# Designing a minibinder against an Erysipelothrix MazG domain protein

The target is the MazG nucleotide pyrophosphohydrolase domain-containing protein from Erysipelothrix urinaevulpis.

Target sequence: MMNNTIEIIQSMREKFGWDQTDSIPFLIDALHEEVLELKESLNEFDQAFQDELADVLMYAISIAIDKGYDIEKIIYEKAKKVEKREY

Starting binder: SEEEKLKALIAEQLYAIAKEIKKLLEEVKKEKDQEKKHEIVRQLKKNLFRGKMLKKRIEDDPKYKGIFDEIDALAKIVKAAVEEAKKEAAQ

In silico complex, binder last:
């Protein structure tokens, strides 16, 4: 499931050369912009919200891909740390 | 050099962005459906954002001044188109 998602994202990025041009700082700035767009889309058509959520996910995952992170592992490890919190 | 190859790739993407913005500007003028018009405006903003960021990465190279000037001119046109779409949505 996650490997297929990674392949879809990288295939799209490679088609446009974005895998070669997009630095980590660029991806972070783009992610920030897409989060703002996602918030604005709350009052728009549902398709717009879905599209912005997909953009947010694609940028966040692209950062992990370019860093060489195992996405499922870093999420698992962080979730375990959070689960230890006492509320 | 690898640096010059990267700059050329960035410039190629800037030319493609300018072309896409011009296409979207024509489409938004003709579109009457507010949902579709909103989507075109979103695409205009996304293309302009990427163009501005790519321009910033090579803006010191005078070889590419022509495309920088075109991106800057398109930015003004996109801003006007976004504002016009907002006024139509409010009516």
């Amino acid at each position: 499931m996650m490997n297929n998602t990674i392949e879809i994202i990288q295939s799209m990025r490679e088609k446009f050369g974005w895998d070669q041009t997009d630095s980590i700082p660029f991806l972070i700035d783009a992610l920030h912009e897409e989060v703002l767009e996602l918030k604005e889309s709350l009052n728009e058509f549902d398709q717009a919200f879905q599209d912005e959520l997909a953009d947010v996910l694609m940028y966040a995952i692209s950062i992990a891909i370019d860093k060489g992170y195992d996405i499922e592992k870093i999420i698992y490890e962080k979730a375990k740390k959070v689960e230890k919190r006492e509320y | 050099s690898e640096e010059e190859k990267l700059k050329a790739l960035i410039a190629e993407q800037l030319y493609a962005i300018a072309k896409e913005i011009k296409k979207l500007l024509e489409e938004v003028k003709k579109e009457k459906d507010q949902e579709k018009k909103h989507e075109i405006v979103r695409q205009l903003k996304k293309n302009l954002f990427r163009g501005k960021m790519l321009k910033k990465r090579i803006e010191d190279d005078p070889k590419y001044k022509g495309i920088f000037d075109e991106i800057d001119a398109l930015a003004k046109i996109v801003k006007a188109a976004v504002e016009e779409a907002k006024k139509e949505a409010a009516q």

All structures and binding outcomes here are computer predictions, not measurements.

## 1. L9T and Q13K

With L9T and Q13K, predicted binding is weaker than for the starting design, which remains the baseline. On binder helix 1, Leu9 rests against target Gln20 and Thr21, while Gln13 hydrogen-bonds to Thr21 and the backbone of Phe16 and Gly17. Threonine only grazes Thr21, and lysine keeps just the Phe16 bond, so either mutation could be responsible.

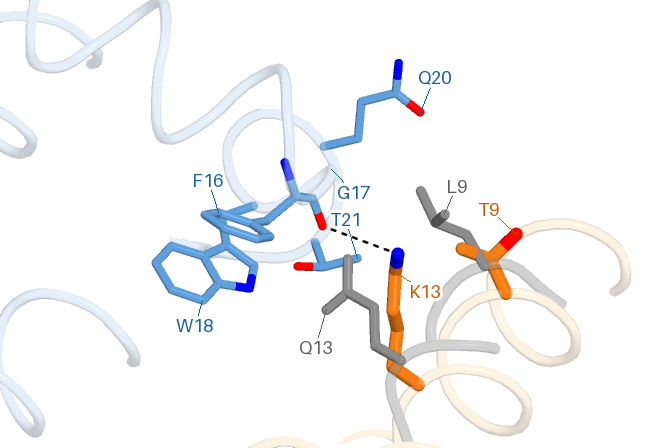
Q13K and L9T, with old side chains gray, new ones orange, and target residues, including Phe16, Gly17 and Thr21, blue. Each close-up shows one of several predicted models, with close polar atoms joined by dashes; the text counts only contacts that most of the models share.

## 2. R42Q and R57Q

R42Q and R57Q leave predicted binding about the same and are not kept. Binder helix 2 loses Arg42's salt bridges to target Glu44 and Glu52, and Arg57's hydrogen bond to the Thr21 backbone. These may be dispensable, or new packing between binder Leu54 and target Phe26 may compensate.

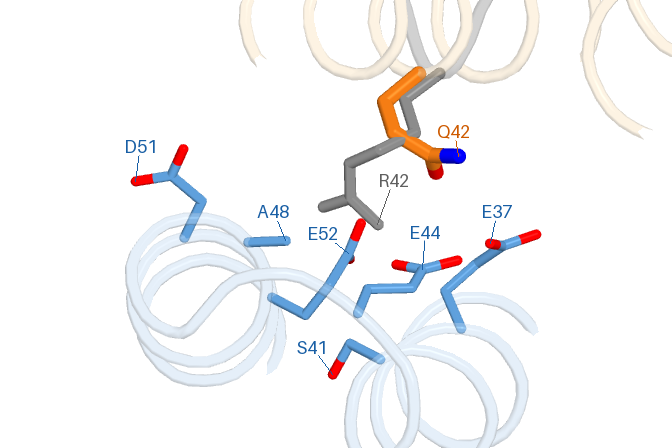
R42Q near target Glu37, Glu44 and Glu52.

## 3. I10M, H38M, F49A and R50L

Combining I10M, H38M, F49A and R50L makes predicted binding far weaker, with no reliable placement on the target. In the baseline, binder Phe49 covers target Ala30 and Glu33, while binder Arg50 lies against Trp18 and Phe26 and pairs with Asp22. Removing these large side chains is a plausible cause, though neither is tested alone here.

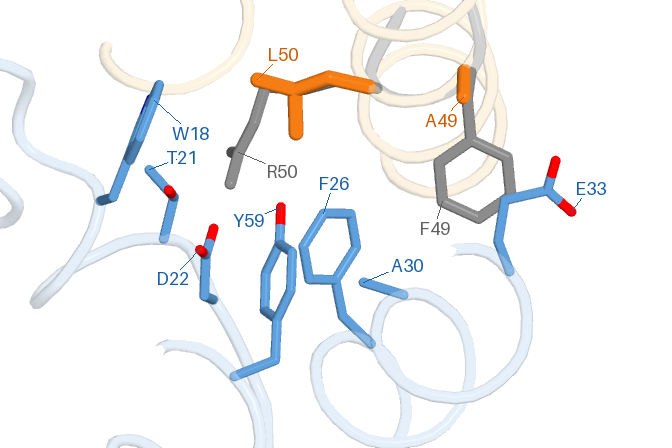
R50L and F49A, superimposed on the baseline pose, near target Trp18, Asp22, Phe26 and Ala30.

## 4. K52T and M53Y

Predicted binding is stronger with K52T and M53Y, and this variant becomes the baseline. Binder Tyr53 retains methionine's packing against target Phe26 and Asp29 and adds a hydrogen bond to Asp29. Binder Phe49 also reaches Phe26, and Arg42 pairs with target Glu37. Position 52 makes no lasting contact before or after, but could contribute indirectly.

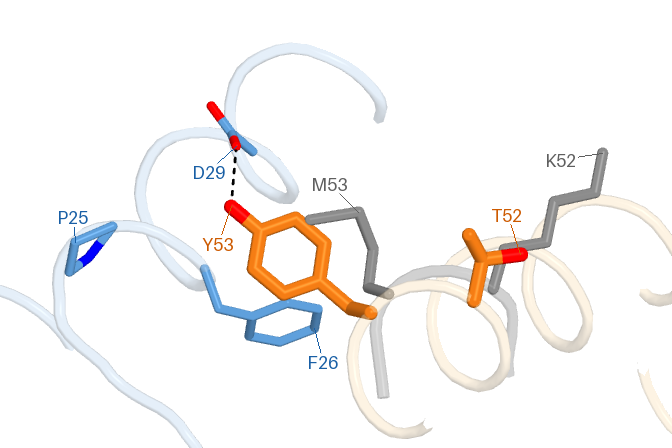
M53Y and K52T with target Pro25, Phe26 and Asp29.

## 5. Y53A

Y53A makes little difference to predicted binding, so the baseline keeps Tyr53. Alanine still touches target Phe26 but gives up the packing and hydrogen bond with Asp29. That argues against crediting the previous gain to tyrosine's hydrogen bond.

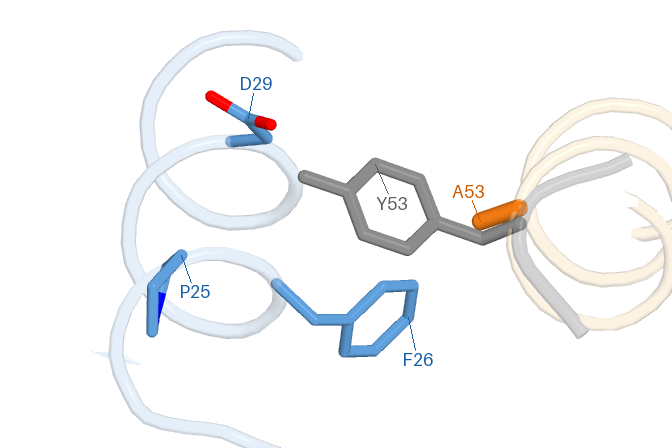
Y53A beside target Phe26 and Asp29.

## 6. K45F

K45F alone gives weaker predicted binding. Lys45, on binder helix 2, forms a salt bridge with target Glu37, whereas phenylalanine finds no stable partner. This acidic stretch appears to suit a flexible positive side chain better than a hydrophobic ring.

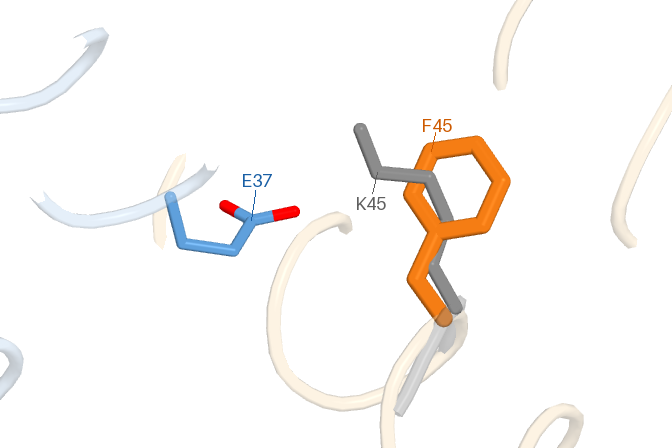
K45F with target Glu37.

## 7. I10L, K46E, R50E and Y53N

The variant carrying I10L, K46E, R50E and Y53N has weaker predicted binding. Binder Lys46 normally pairs with target Glu34, Glu52 and Asp55, so glutamate there probably meets repulsion. Glu50 loses arginine's hold on target Trp18, Asp22 and Phe26. The binder shifts, with Leu10 making only glancing contact and Asn53 hydrogen-bonding to target Tyr59.

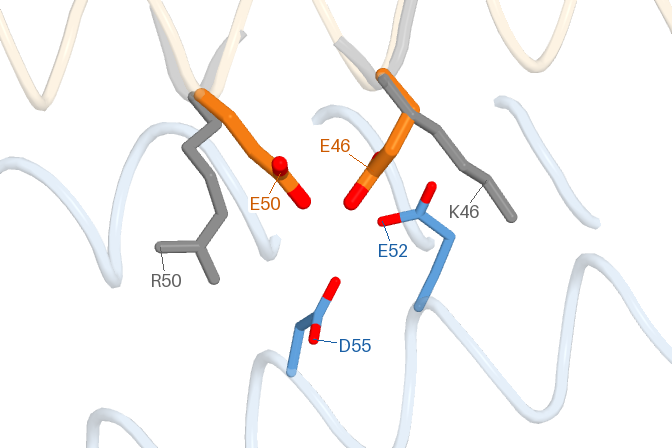
K46E and R50E with target Glu52 and Asp55, the old binder superimposed on the new pose.

## 8. F49V

After F49V, predicted binding is weaker. The binder's Phe49 ring spans target Phe26, Asp29, Ala30 and Glu33 along a helix face, while valine merely brushes Phe26. This isolated mutation suggests that position 49 needs reach and surface area as well as hydrophobicity.

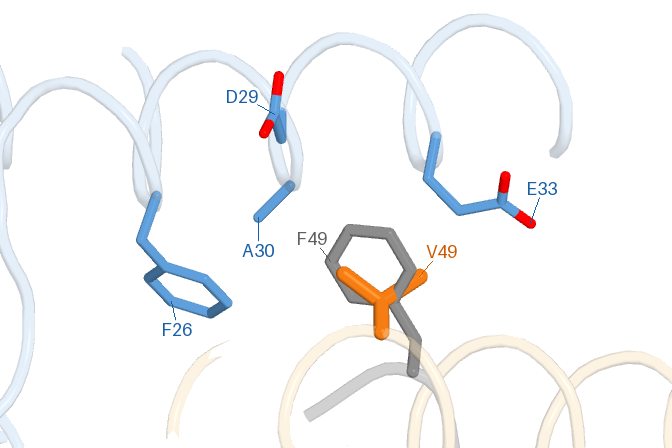
F49V opposite target Phe26, Asp29, Ala30 and Glu33.

## 9. L9Y, R42H, K46R and R50A

Far weaker predicted binding follows L9Y, R42H, K46R and R50A. No dependable pose emerges, so only the old contacts offer clues. Alanine cannot replace binder Arg50's packing or its salt bridge to target Asp22, and mostly neutral histidine is a poor substitute for Arg42 among the target's glutamates. K46R preserves charge, but its own effect is unknown.

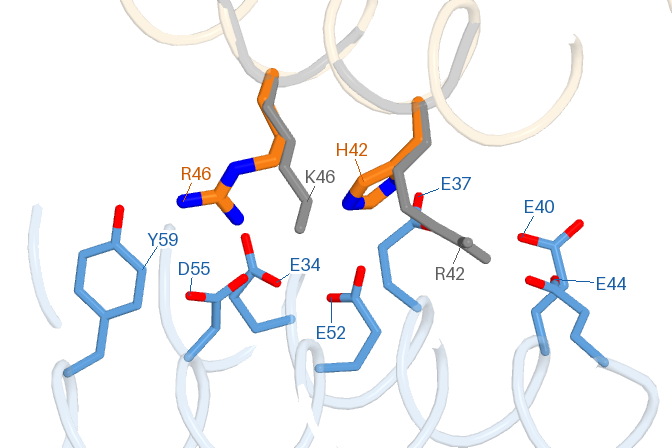
R42H and K46R, overlaid on the baseline pose, near target Glu34, Glu44, Glu52 and Asp55.

## 10. I10V, K46Y, R50L and R57W

Together, I10V, K46Y, R50L and R57W leave predicted binding much weaker, and the binder's position is uncertain. Helix 2 loses the charges that pair Lys46 with target Glu34, Glu52 and Asp55, and Arg50 with Asp22. These losses probably matter more than replacing binder Ile10 and Arg57, which only skim target Thr21.

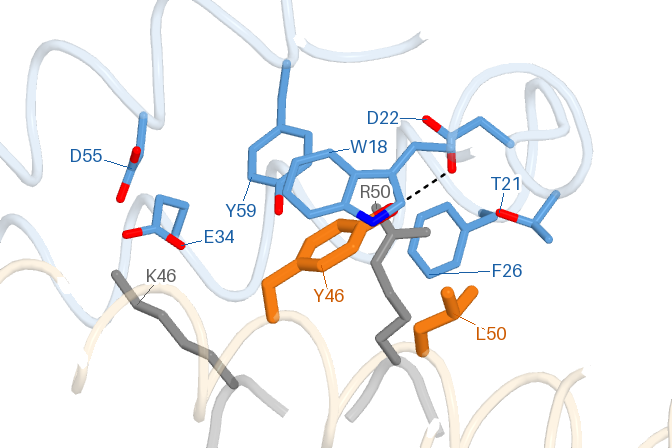
K46Y and R50L with target Trp18, Asp22, Glu34 and Asp55.

## 11. L54F

L54F makes predicted binding stronger and joins the baseline. On binder helix 2, Leu54 hardly reaches target Thr21, but phenylalanine settles against Thr21, Asp22 and Phe26. The larger ring seems to fill spare room where the target's loop meets a helix. Elsewhere, binder Lys45 gains a salt bridge to target Glu40, while Tyr53 stops packing against Asp29.

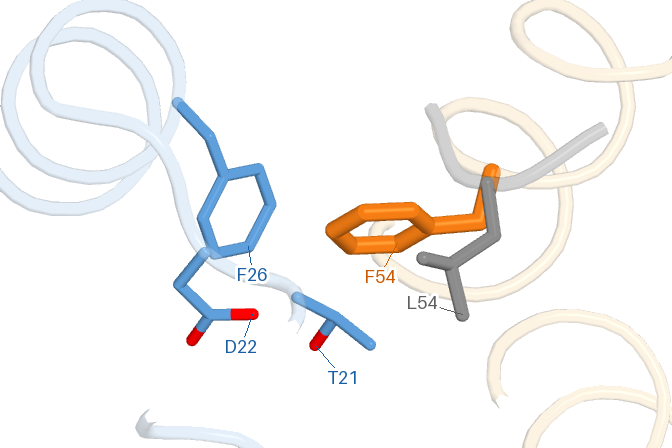
L54F beside target Thr21, Asp22 and Phe26.

## 12. R42Y, K46Q, F49M and Y53I

Predicted binding is far weaker with R42Y, K46Q, F49M and Y53I. Binder Tyr42 hydrogen-bonds to target Asp55, and Gln46 to Glu34 and Asp55, but the salt bridges at both positions disappear. Binder Met49 loses target Phe26 and Asp29, although Ile53 packs against both. Neutral hydrogen bonds may be inadequate in this acidic patch, though the missing Phe49 ring could also explain the drop.

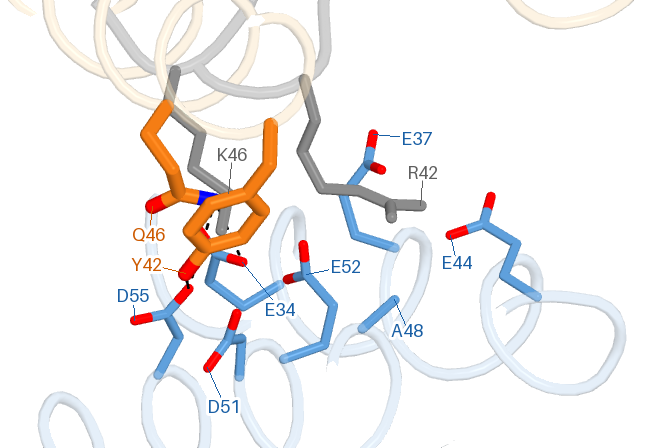
R42Y and K46Q among target Glu34, Asp51, Glu52 and Asp55.

## 13. L6W, Q13N, K46E and R50I

L6W, Q13N, K46E and R50I yield much weaker predicted binding, without a trustworthy pose. Binder Leu6 and Gln13 normally meet target Thr21, where tryptophan may crowd and asparagine may fall short. Reversing the binder's Lys46 charge and removing Arg50's pairing with target Asp22 probably add to the cost.

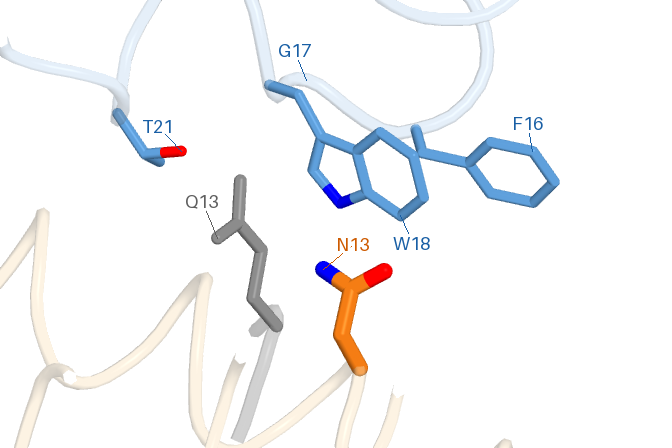
Q13N near target Phe16, Gly17 and Thr21.

## 14. E35R, F49K, R50F and Y53F

With E35R, F49K, R50F and Y53F, predicted binding is far weaker and the complex cannot be modelled confidently. The variant replaces binder Glu35, which rests on target Phe45, and removes the broad Phe49 ring. Phenylalanine at binder position 50 could in principle meet target Trp18 and Phe26, but cannot form a salt bridge with Asp22.

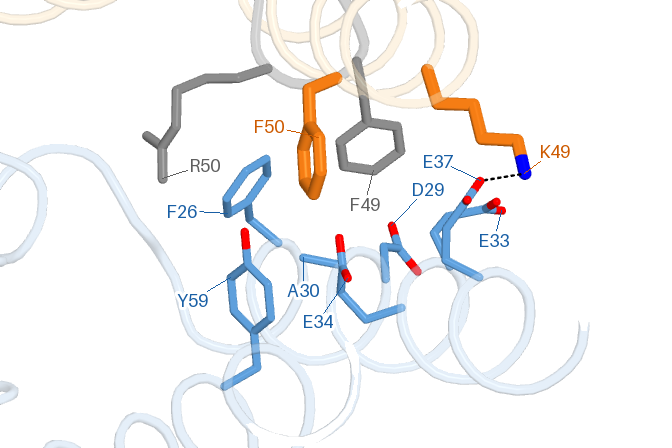
R50F and F49K with target Phe26, Asp29, Ala30 and Glu33.

## 15. L6V, I10L, R50E and Y53F

Introducing L6V, I10L, R50E and Y53F makes predicted binding much weaker, leaving no convincing pose. The mutations at binder positions 6 and 10, against target Thr21, and at 53, against Phe26, are conservative. R50E is the likeliest cause, since it puts a negative charge where arginine pairs with target Asp22.

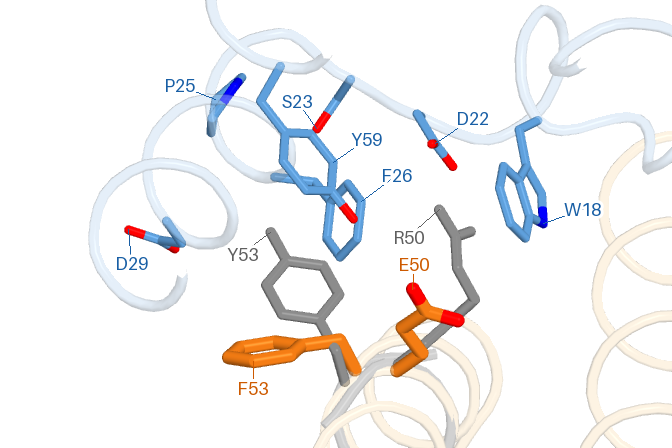
Y53F and R50E, placed on the baseline pose, near target Trp18, Asp22 and Phe26.

## 16. L6V and R50K

L6V with R50K gives far weaker predicted binding. Binder Lys50 retains contact with target Asp22 and Phe26 but loses Trp18. On helix 1, Val6 and Leu9 lose their packing against target Thr21, and Gln13 trades its hydrogen bonds to Gly17 and Thr21 for Trp18. Charge alone may not suffice at position 50, although L6V could share the blame.

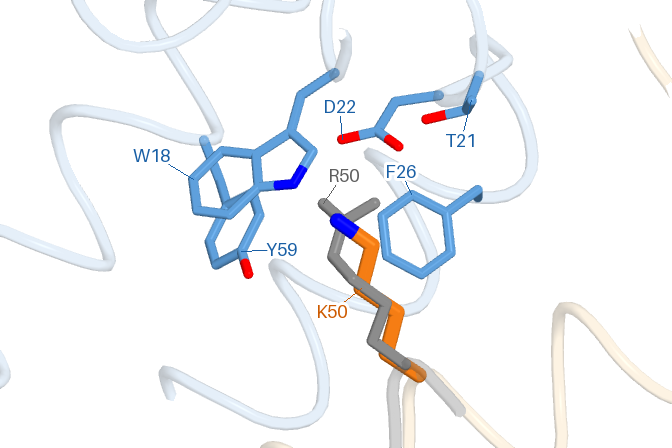
R50K beside target Trp18, Asp22 and Phe26.

## 17. A11V, H38L, R57L and E84K

A11V, H38L, R57L and E84K produce stronger predicted binding, and all enter the baseline. Binder His38 lies against target Glu44, whereas Leu38 meets Phe45, a natural hydrophobic partner. Leu57 gives up a faint contact with target Thr21, and binder positions 11 and 84 have no persistent contacts either way. Leu38 offers the most visible explanation, but its effect is not isolated.

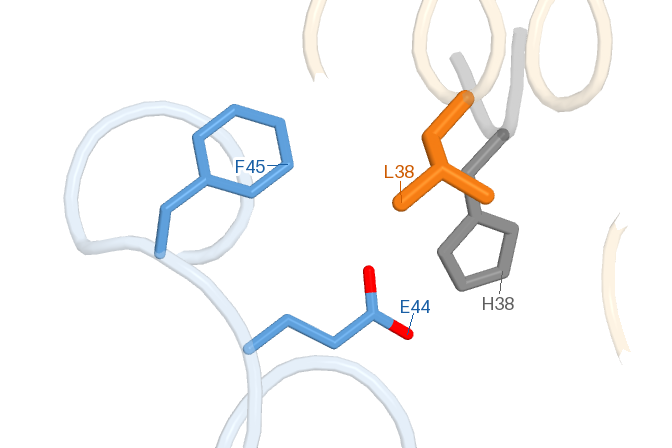
H38L beside target Glu44 and Phe45.

## 18. E39D, F49I, T52L and F54L

Predicted binding becomes much weaker with E39D, F49I, T52L and F54L, so the baseline stands. Binder Ile49 retains only target Glu33, and Leu54 only Thr21, so both lose Phe26. Binder Asp39 stays near the like-charged target Asp51, and Leu52 has no lasting contact. Losing the rings is the probable cause, consistent with variants 8 and 11.

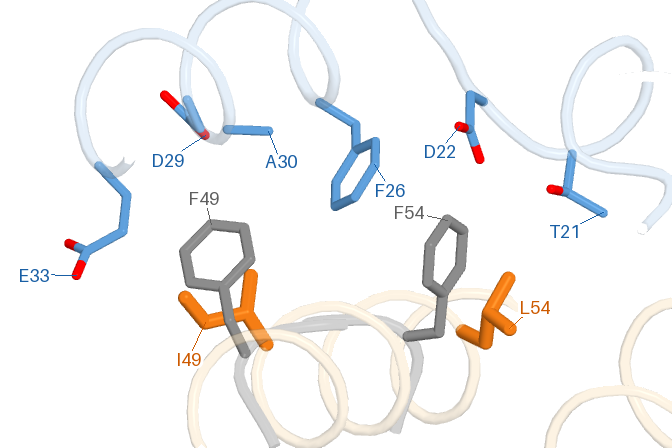
F49I and F54L with target Thr21, Phe26 and Glu33.

## The resulting design

Variant 17 is the best overall, with far stronger predicted binding than the start and a confidently modelled interface. It carries A11V, H38L, K52T, M53Y, L54F, R57L and E84K.

Final binder: SEEEKLKALIVEQLYAIAKEIKKLLEEVKKEKDQEKKLEIVRQLKKNLFRGTYFKKLIEDDPKYKGIFDEIDALAKIVKAAVEKAKKEAAQ

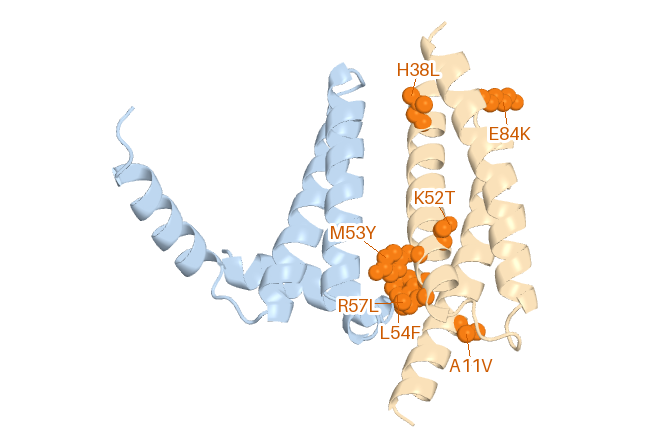
The final complex, with the target pale blue, the binder pale orange and side chains that differ from the start as orange spheres.

## What this target wants from a binder

The predictions favor a helix 2 that combines aromatic packing with positive charge. Single mutations support phenylalanine at binder positions 49 and 54, both against target Phe26, and lysine at 45, facing Glu37. Combined mutations also point to binder Lys46, amid target Glu34, Glu52 and Asp55, and to Arg50, which pairs with Asp22 while lying against Trp18 and Phe26. Every variant replacing either has weaker predicted binding.

More tentatively, the models favor binder Leu6, Leu9 and hydrogen-bonding Gln13 around target Phe16 to Thr21, and binder Leu38 against target Phe45. Other binder positions look more forgiving: 53 tolerates alanine, and 42 and 57 together tolerate glutamine.

The changes to avoid, by these predictions, are smaller aliphatic side chains at 49 and 54, a hydrophobic ring at 45, neutral or acidic residues at 46, and replacement of Arg50, possibly even by lysine.